# Substitutions in a nanobody against a DUF7417 protein

The starting design is a nanobody (VHH) modelled against a bacterial DUF7417 domain-containing protein. Every structure and binding effect described here is computed, and none has been measured.

Target sequence: MNQKEIGDLIDSVIDYEMGEMPADKVTPFFQQLIDSGLAWSLQGFYGRHARSLIDSGLCHMDQGRRPNLSGS

Starting nanobody: QVQLQESGGGLEQPGGSLRLSCATSGVTSDFAFLGWYRQAPGKQRELVATFLGDDMIFYADFVEGRFTISRDNAKNTVYLQMNGLRPEDTAVYYCHALRDGLLGSEKSSYWGQGTQVTVSS

Predicted starting complex, target first:
């Protein structure tokens, strides 16, 4: 994912936490969290739900790509 | 229950510097996101920079290395050091914090009231 896509995903996490995400966008949203690696950096619910979606075939691990983020 | 208060905005010339501060209160545990957005007149609010958990930082492309986010956990304060200011950086800058977790009764997203940054053209 490029930097703009990561920024948009950060905004989507806010929408999800506020209960403002439409139901039909939740699975694609979790796919983006998996693709970026953010599913494993957020609170444990996100990682657990992401794993449940992978196990059920609704999401998939493509390759363990990490977002291009600055570590400090 | 979380309160955010920004300070440090002002008027600068192109190439100048400002340091924004955001004092956080009411929460002692980790934020999933803690950082800065900005909104110019007539534009949508946009992400500038944020901490992602403990160690990771995101900067928007337009920052171009000019801004540095930092924090002092003892003072519950997050900072944005803004160098090389440009007229297009003119906006209200907002502090934002997200507490992540299961959707529940707790409010997760918090915004400050904003601090004005103006860079003369």
């Amino acid at each position: 994912m490029n930097q703009k896509e990561i920024g948009d995903l950060i905004d989507s996490v806010i929408d999800y936490e506020m209960g403002e995400m439409p139901a039909d966008k939740v699975t694609p949203f979790f796919q983006q969290l998996i693709d970026s690696g953010l599913a494993w950096s957020l609170q444990g619910f996100y990682g657990r739900h992401a794993r449940s979606l992978i196990d059920s075939g609704l999401c998939h691990m493509d390759q363990g790509r990490r977002p291009n983020l600055s570590g400090s | 229950q979380v309160q955010l208060q920004e300070s440090g905005g002002g008027l600068e010339q192109p190439g100048g510097s400002l340091r924004l501060s955001c004092a956080t209160s009411g929460v002692t545990s980790d934020f999933a996101f803690l950082g800065w957005y900005r909104q110019a007149p007539g534009k949508q609010r946009e992400l500038v920079a944020t901490f992602l958990g403990d160690d990771m930082i995101f900067y928007a492309d337009f920052v171009e290395g000019r801004f540095t986010i930092s924090r002092d956990n003892a003072k519950n304060t997050v900072y944005l050091q803004m160098n090389g200011l440009r007229p297009e950086d003119t906006a209200v800058y907002y502090c934002h914090a997200l507490r992540d977790g299961l959707l529940g009764s707790e409010k997760s997203s918090y915004w400050g009231q904003g601090t004005q940054v103006t860079v003369s053209s």

Residues are numbered sequentially along each chain, not by an antibody scheme.

The nanobody lies along a target helix, covering its hydrophobic Ile6, Ile10, Val13 and Ile14 with Phe33 of CDR1, Leu52 and Phe58 of CDR2, His96 and Leu98 of CDR3, and framework Leu47. CDR3 also reaches the target's Glu17, Met18 and loop residue Gln43, while framework Tyr37 hydrogen-bonds to target Asp11.

Each mutant is built on and compared with the template, the best design so far. All substitutions are in the nanobody.

## Phe33Asn, Tyr59Phe, Gly101Ser and Leu102Met

Phe33 rests on target Ile10, Val13, Ile14 and Leu42. The backbones of Tyr59 and Gly101 hydrogen-bond to target Gln3 and Glu17, respectively, and Leu102 has no lasting contact. What follows when all four change?

Prediction: The mutant is a much poorer predicted binder, with no reliable placement on the target. Putting polar asparagine against a hydrophobic patch is a plausible cause, but the substitutions cannot be separated.

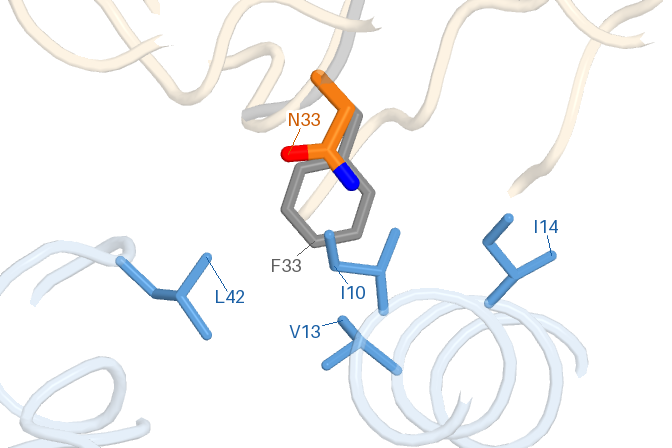
Phe33Asn laid onto the template's pose near target Ile10, Val13, Ile14 and Leu42, with the old side chain gray, the new one orange and target residues blue. The close-ups each come from a single predicted structure, whose polar contacts are dashed; the text counts only contacts that most of the models share.

## Ile57Pro

Ile57 in CDR2 only grazes target Ser72. What does proline do here?

Prediction: It is predicted to be strongly deleterious, leaving the binding pose uncertain. So faint a contact cannot explain this. Proline restricts the backbone and lacks an amide hydrogen, so it may distort the strand carrying neighboring Phe58.

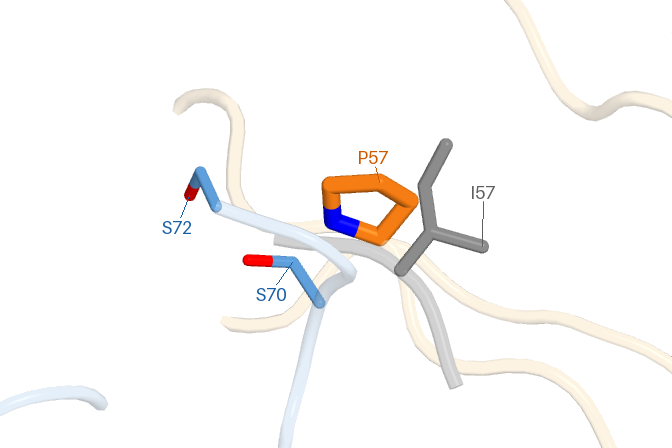
Ile57Pro near target Ser70 and Ser72.

## Asp100Val, Leu102Gly, Lys107Arg and Ser109Glu

In CDR3, Asp100 contacts target Glu17 and Gln43 and hydrogen-bonds to the Gln43 backbone. Ser109 meets target Met18, while Leu102 and Lys107 have no steady partners. How does the revised loop fare?

Prediction: The set is predicted to be neutral, although the pose moves. Val100 reaches target Tyr46 but loses the hydrogen bond, Gly102's backbone bonds to target Glu17, and Glu109 meets target Ile14. Gains and losses may cancel.

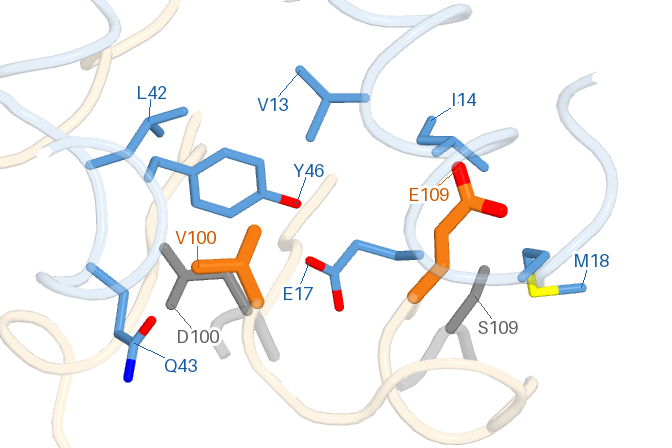
Asp100Val and Ser109Glu near target Ile14, Glu17, Met18, Gln43 and Tyr46.

## Asp100Val

What if valine alone replaces Asp100, with its hydrogen bond to the target's Gln43 backbone?

Prediction: Predicted binding is essentially unchanged. Valine still touches target Glu17 and Gln43, but that bond disappears, as does Gly101's bond to Glu17. Removing a negative charge beside the glutamate may compensate.

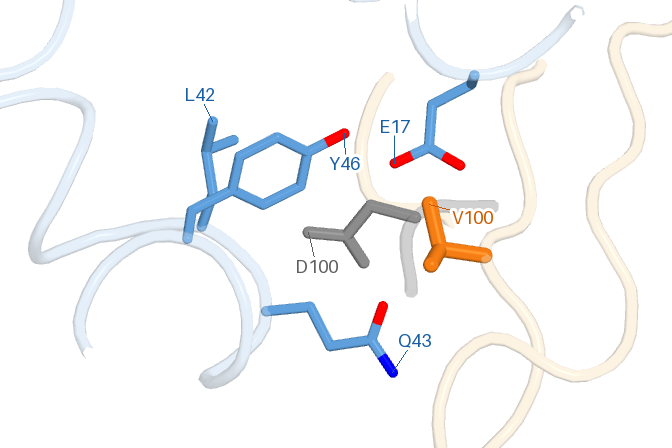
Asp100Val near target Glu17, Leu42, Gln43 and Tyr46.

## Asp100Tyr

How does a large aromatic side chain compare with Asp100 against target Glu17 and Gln43?

Prediction: This mutant is predicted to bind more tightly and becomes the template. Tyr100 keeps the hydrogen bond to the Gln43 backbone and adds contacts with target Leu42 and Tyr46. The backbones of Leu52 and Asp54 gain bonds to target Ser41, while Tyr37 loses its bond to target Asp11. Tyrosine probably suits this spot by combining a broad packing surface with a polar group.

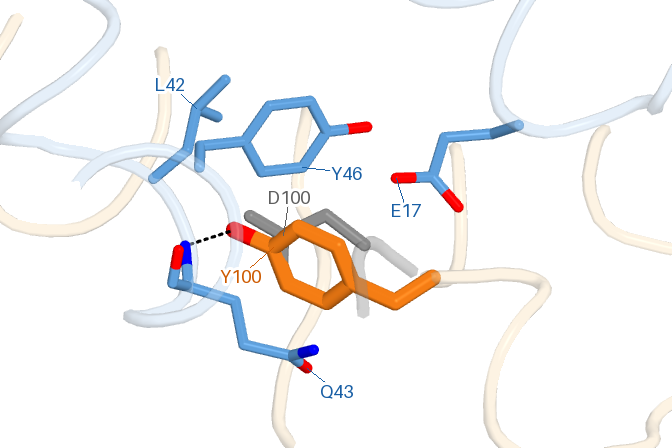
Asp100Tyr near target Glu17, Leu42, Gln43 and Tyr46.

## Ser109Glu

Ser109 in CDR3 starts out against target Met18. What is the effect of a longer, acidic side chain?

Prediction: The substitution is predicted to be beneficial and joins Tyr100 in the template. Glu109 merely brushes target Ile14, so its own contacts do not explain the gain. The effect may be indirect, since the backbones of Leu47 and Met56 now bond to target Gln3 and Ser41, respectively.

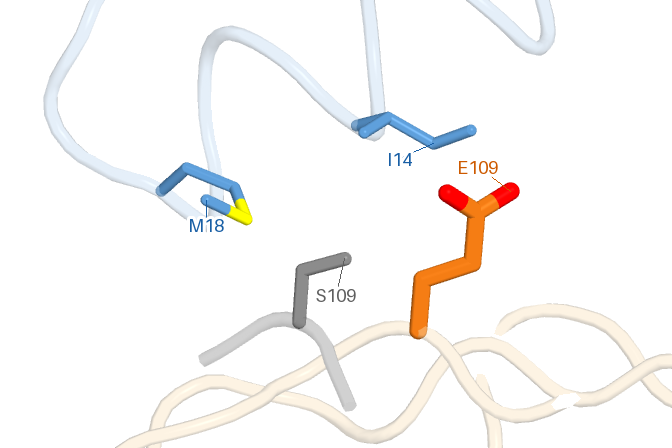
Ser109Glu near target Ile14 and Met18.

## Leu102Gly

Leu102 in CDR3 makes no persistent contact with the target. Does removing its side chain matter?

Prediction: The change is predicted to be neutral, and the template stands. Glycine has no steady partner either, suggesting that this side chain contributes little.

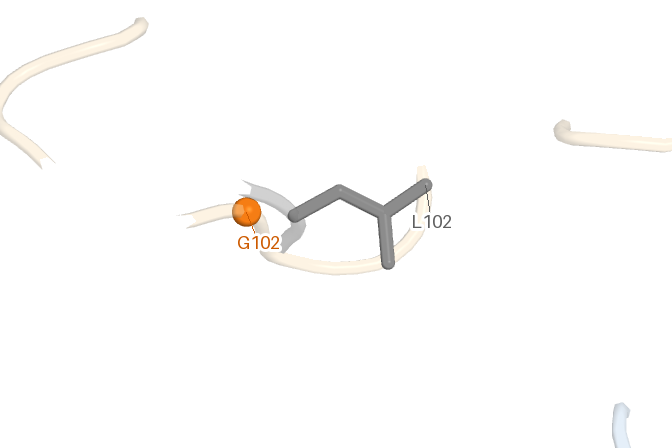
Leu102Gly, with no target residue close enough to be drawn.

## Asp54Glu

Asp54 in CDR2 hydrogen-bonds through its backbone to target Ser41. What does lengthening the side chain do?

Prediction: The mutant is a comparable predicted binder and is not kept. Glu54 makes the same bonds, presumably because they depend on the main chain.

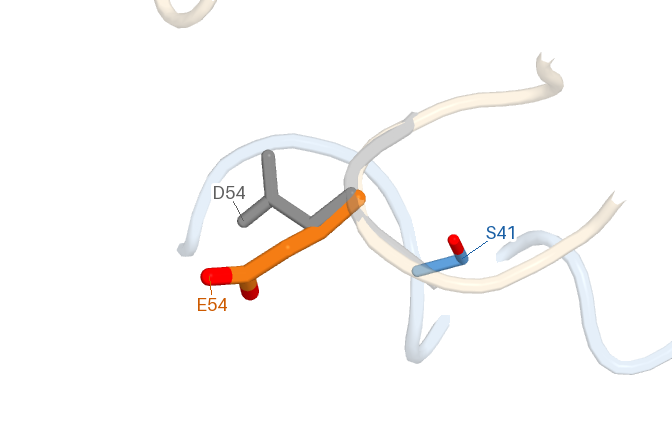
Asp54Glu beside target Ser41.

## Leu52Trp

Leu52 in CDR2 lies against target Ile6 and Ile10, and its backbone bonds to target Ser41. How does tryptophan fare?

Prediction: It is predicted to bind about as tightly, so leucine stays. Trp52 spreads over target Leu9, Ile10, Val13, Leu33, Leu38, Ser41 and Leu42 and bonds to the Leu38 backbone. However, Asp54 loses its main-chain pairing with Ser41, and Leu47 its bond to target Gln3. The added packing may only repay what it displaces.

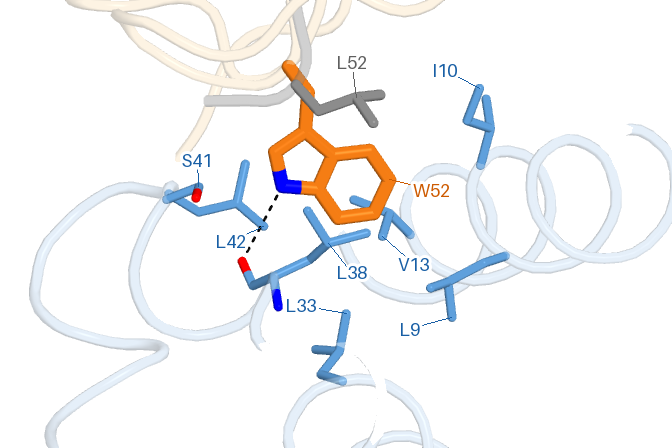
Leu52Trp among target Leu9, Ile10, Val13, Leu33, Leu38, Ser41 and Leu42.

## Tyr100Leu

Tyr100 now contacts target Leu42, Gln43 and Tyr46 and bonds to the Gln43 backbone. What happens with leucine in its place?

Prediction: The mutant is predicted to bind much more weakly. Leucine touches those same residues and target Glu17, but its side chain cannot hydrogen-bond. Leu52, Asp54 and Asp55 also lose backbone bonds to target Ser41, suggesting that tyrosine helps seat CDR2 as well.

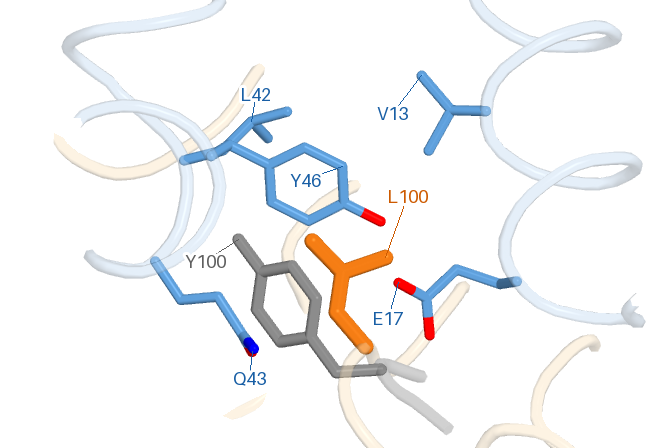
Tyr100Leu near target Glu17, Leu42, Gln43 and Tyr46.

## Gly53His, Asp54Trp, Phe58Thr and Tyr59Phe

In CDR2, Gly53 skims target Leu38, Ser41 and Leu42, and Asp54 bonds to Ser41. Phe58 covers target Asn2, Gln3 and Ile6, while Tyr59 now has no stable contact. What comes of replacing all four?

Prediction: The combination is predicted to be strongly deleterious, and no dependable pose emerges. Crowding near Ser41 or loss of the Phe58 ring could be responsible, though neither is isolated.

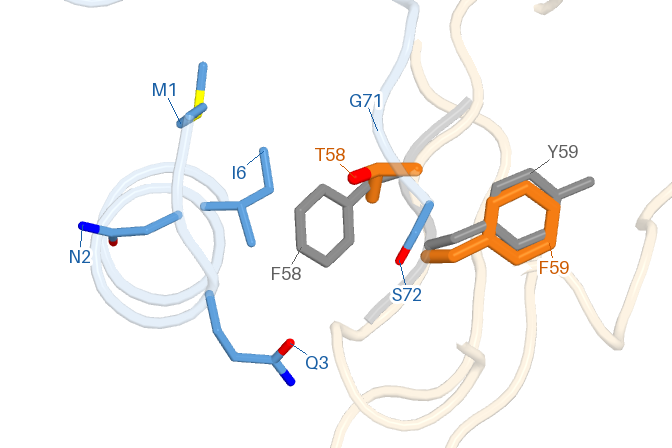
Phe58Thr and Tyr59Phe laid onto the template's pose near target Asn2, Gln3 and Ile6.

## Ala32Leu, Asp55Gly, Phe58Tyr and Ser108Phe

Ala32 in CDR1 lightly touches target Leu42, and Ser108 in CDR3 brushes target Glu17 and Met18. Asp55's backbone bonds to target Ser41, and Phe58 rests on target Asn2, Gln3 and Ile6. How does this mutant compare?

Prediction: It is a much poorer predicted binder and sits differently. Tyr58 bonds to the Gln3 backbone and Leu32 reaches Glu17, but Gly55 loses hold of the target and Phe108 remains peripheral. The new contacts apparently cannot offset the rearrangement, whichever substitution causes it.

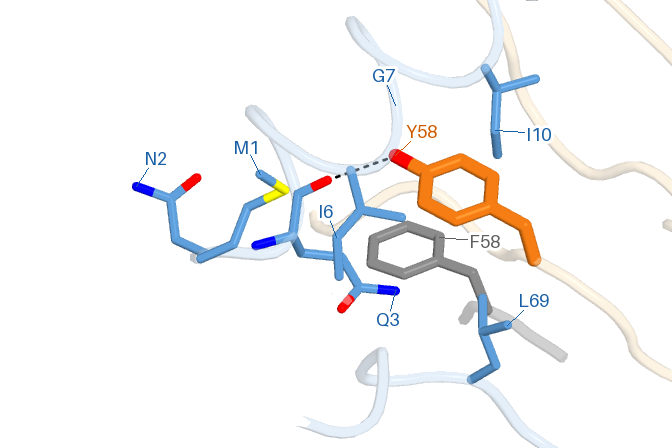
Phe58Tyr near target Gln3, Ile6, Gly7 and Ile10.

## Phe31Leu, Met56Arg, Tyr100Val and Ser108Pro

Phe31 in CDR1 has no steady partner, whereas Met56 in CDR2 lies on target Gly37, Leu38 and Ser41. Tyr100 meets target Leu42, Gln43 and Tyr46, and Ser108 grazes target Glu17 and Met18. What is the joint effect?

Prediction: This mutant is predicted to bind more weakly. Arg56 bonds to the backbone of target Ser36 but approaches the like-charged target Arg65. Pro108 settles against target Ile14, Glu17 and Met18, while Val100 retains only Gln43. Losing tyrosine is a likely contributor, given Tyr100Leu.

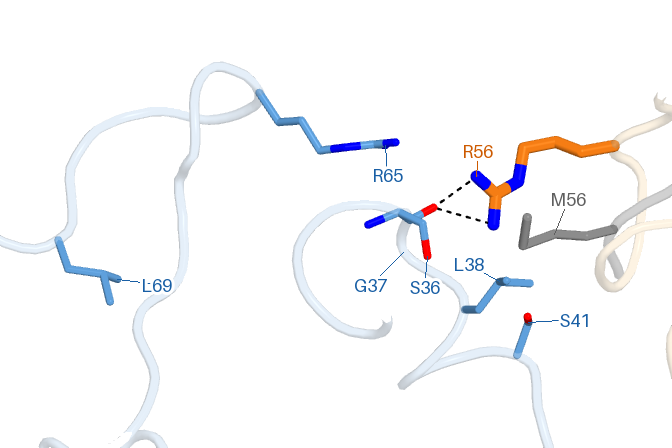
Met56Arg near target Ser36, Gly37, Leu38, Ser41 and Arg65.

## Tyr100Val

What does valine alone do in place of Tyr100, against target Leu42, Gln43 and Tyr46?

Prediction: It is predicted to be strongly deleterious. Val100 touches target Glu17, Gln43 and Tyr46, but the Gln43 hydrogen bond goes, along with CDR2 backbone bonds to target Ser41. Valine earlier matched aspartate without that Gln43 bond, so tyrosine's advantage probably involves its ring as well as its hydrogen bonding.

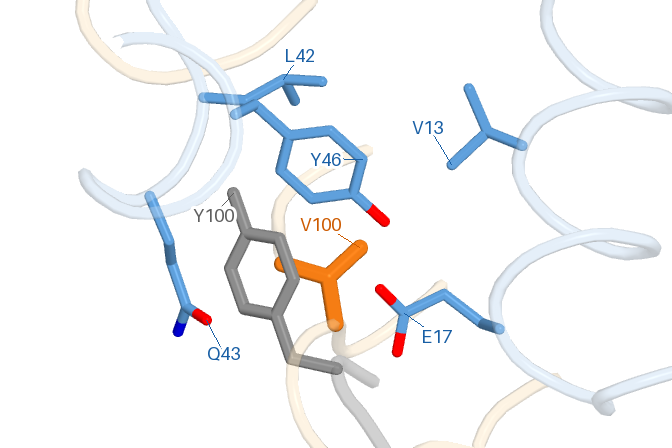
Tyr100Val near target Glu17, Leu42, Gln43 and Tyr46.

## Phe33Trp

Phe33 in CDR1 now sits against target Ile10, Val13 and Leu38. How does a larger ring affect binding?

Prediction: The mutant is predicted to bind far more weakly. Trp33 keeps Ile10 and Val13 and trades Leu38 for target Ile14. That modest exchange does not explain the size of the loss, but the indole may be too bulky here.

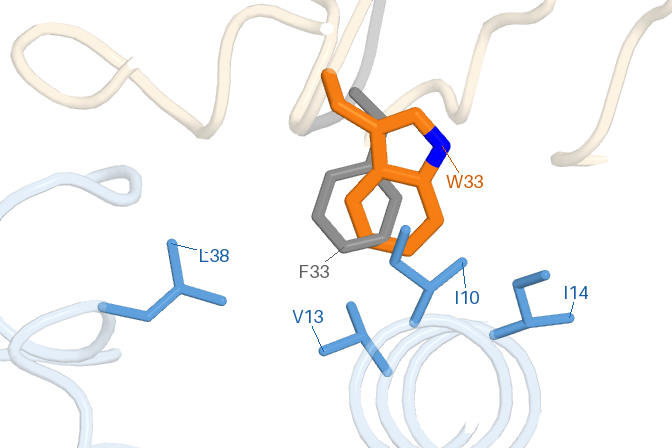
Phe33Trp near target Ile10, Val13, Ile14 and Leu38.

## Thr50Val, Leu98Tyr, Tyr100Arg and Ser108Ile

Thr50 in CDR2 just reaches target Ile10, and Leu98 covers target Val13 and Ile14. Tyr100 lies against target Leu42, Gln43 and Tyr46, and Ser108 skims target Glu17 and Met18. What results from changing them together?

Prediction: The mutant is a poorer predicted binder. Val50 presses on Ile10 and Tyr98 hydrogen-bonds to Glu17, but Arg100 keeps only Gln43 and Ile108 makes no lasting contact. Bonds from CDR2 to target Ser41 again disappear, which points to the loss of Tyr100 without proving it.

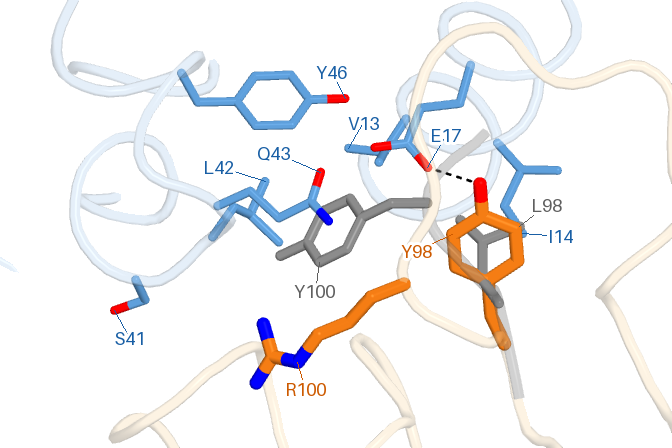
Tyr100Arg and Leu98Tyr near target Val13, Ile14, Glu17, Leu42, Gln43 and Tyr46.

## Phe33Leu, Leu52Ile, Met56Arg and Leu102Gly

Phe33 contacts target Ile10, Val13 and Leu38, and Leu52 contacts target Ile6 and Ile10. Met56 rests on target Gly37, Leu38 and Ser41, while Leu102 has no steady partner. How does this combination fare?

Prediction: It is predicted to bind more tightly and becomes the template. Leu33 meets target Ile10 and Ile14, Ile52 meets Ile10, Leu38 and Leu42, and Arg56 touches Leu38 while bonding to the target's Ser36 backbone. Leu47 and Phe58 regain Ile10. The hydrophobic surfaces may fit together better, but no single substitution can be credited, and Leu102Gly alone is predicted to be neutral.

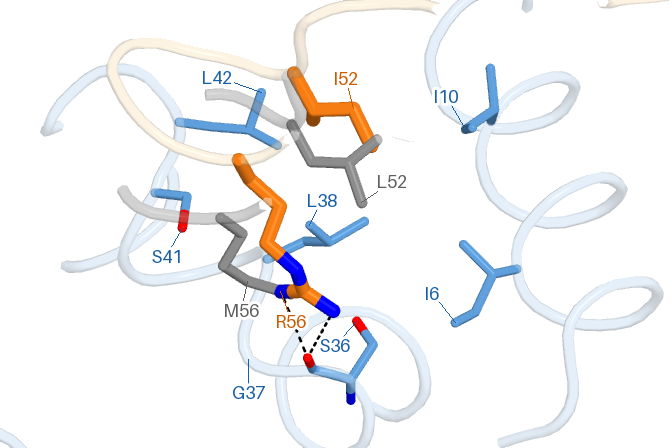
Met56Arg and Leu52Ile near target Ile10, Ser36, Leu38, Ser41 and Leu42.

## What the target wants from a binder

The best design overall carries Phe33Leu, Leu52Ile, Met56Arg, Asp100Tyr, Leu102Gly and Ser109Glu. It is predicted to bind much more tightly than the start, with a confidently modelled interface.

Final nanobody: QVQLQESGGGLEQPGGSLRLSCATSGVTSDFALLGWYRQAPGKQRELVATFIGDDRIFYADFVEGRFTISRDNAKNTVYLQMNGLRPEDTAVYYCHALRYGGLGSEKSEYWGQGTQVTVSS

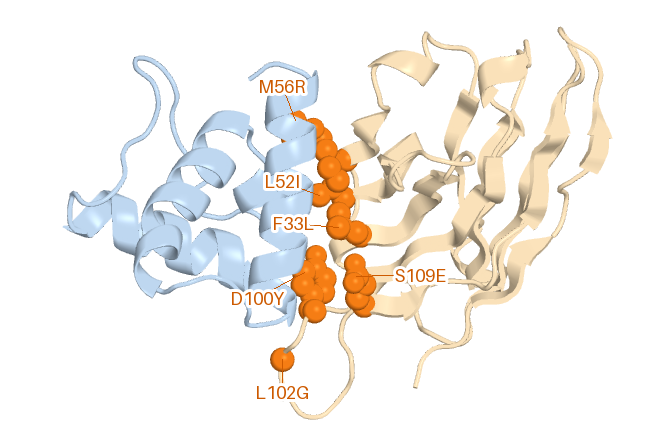
The final complex, with the target pale blue, the nanobody pale orange and side chains that differ from the start shown as orange spheres.

The predictions favor hydrophobic cover for the target's Ile6, Ile10, Val13, Ile14 and Leu38, supplied by the nanobody's Leu33, Leu47, Ile52, Phe58 and Leu98. Their clearest preference is tyrosine at nanobody position 100, lying against target Leu42 and Tyr46 and hydrogen-bonding to the Gln43 backbone. They also favor a CDR2 that keeps hydrogen bonds to target Ser41, and glutamate over serine at nanobody position 109, for unclear reasons. Arg56, which bonds to target Ser36, is supported only in combination.

In the nanobody, the predictions argue against leucine or valine in place of Tyr100, tryptophan at 33 and proline at 57. A polar residue at 33 and extra bulk at 53 and 54 are suspect, though tested only in groups. Enlarging residue 52 to tryptophan adds contacts without any predicted gain.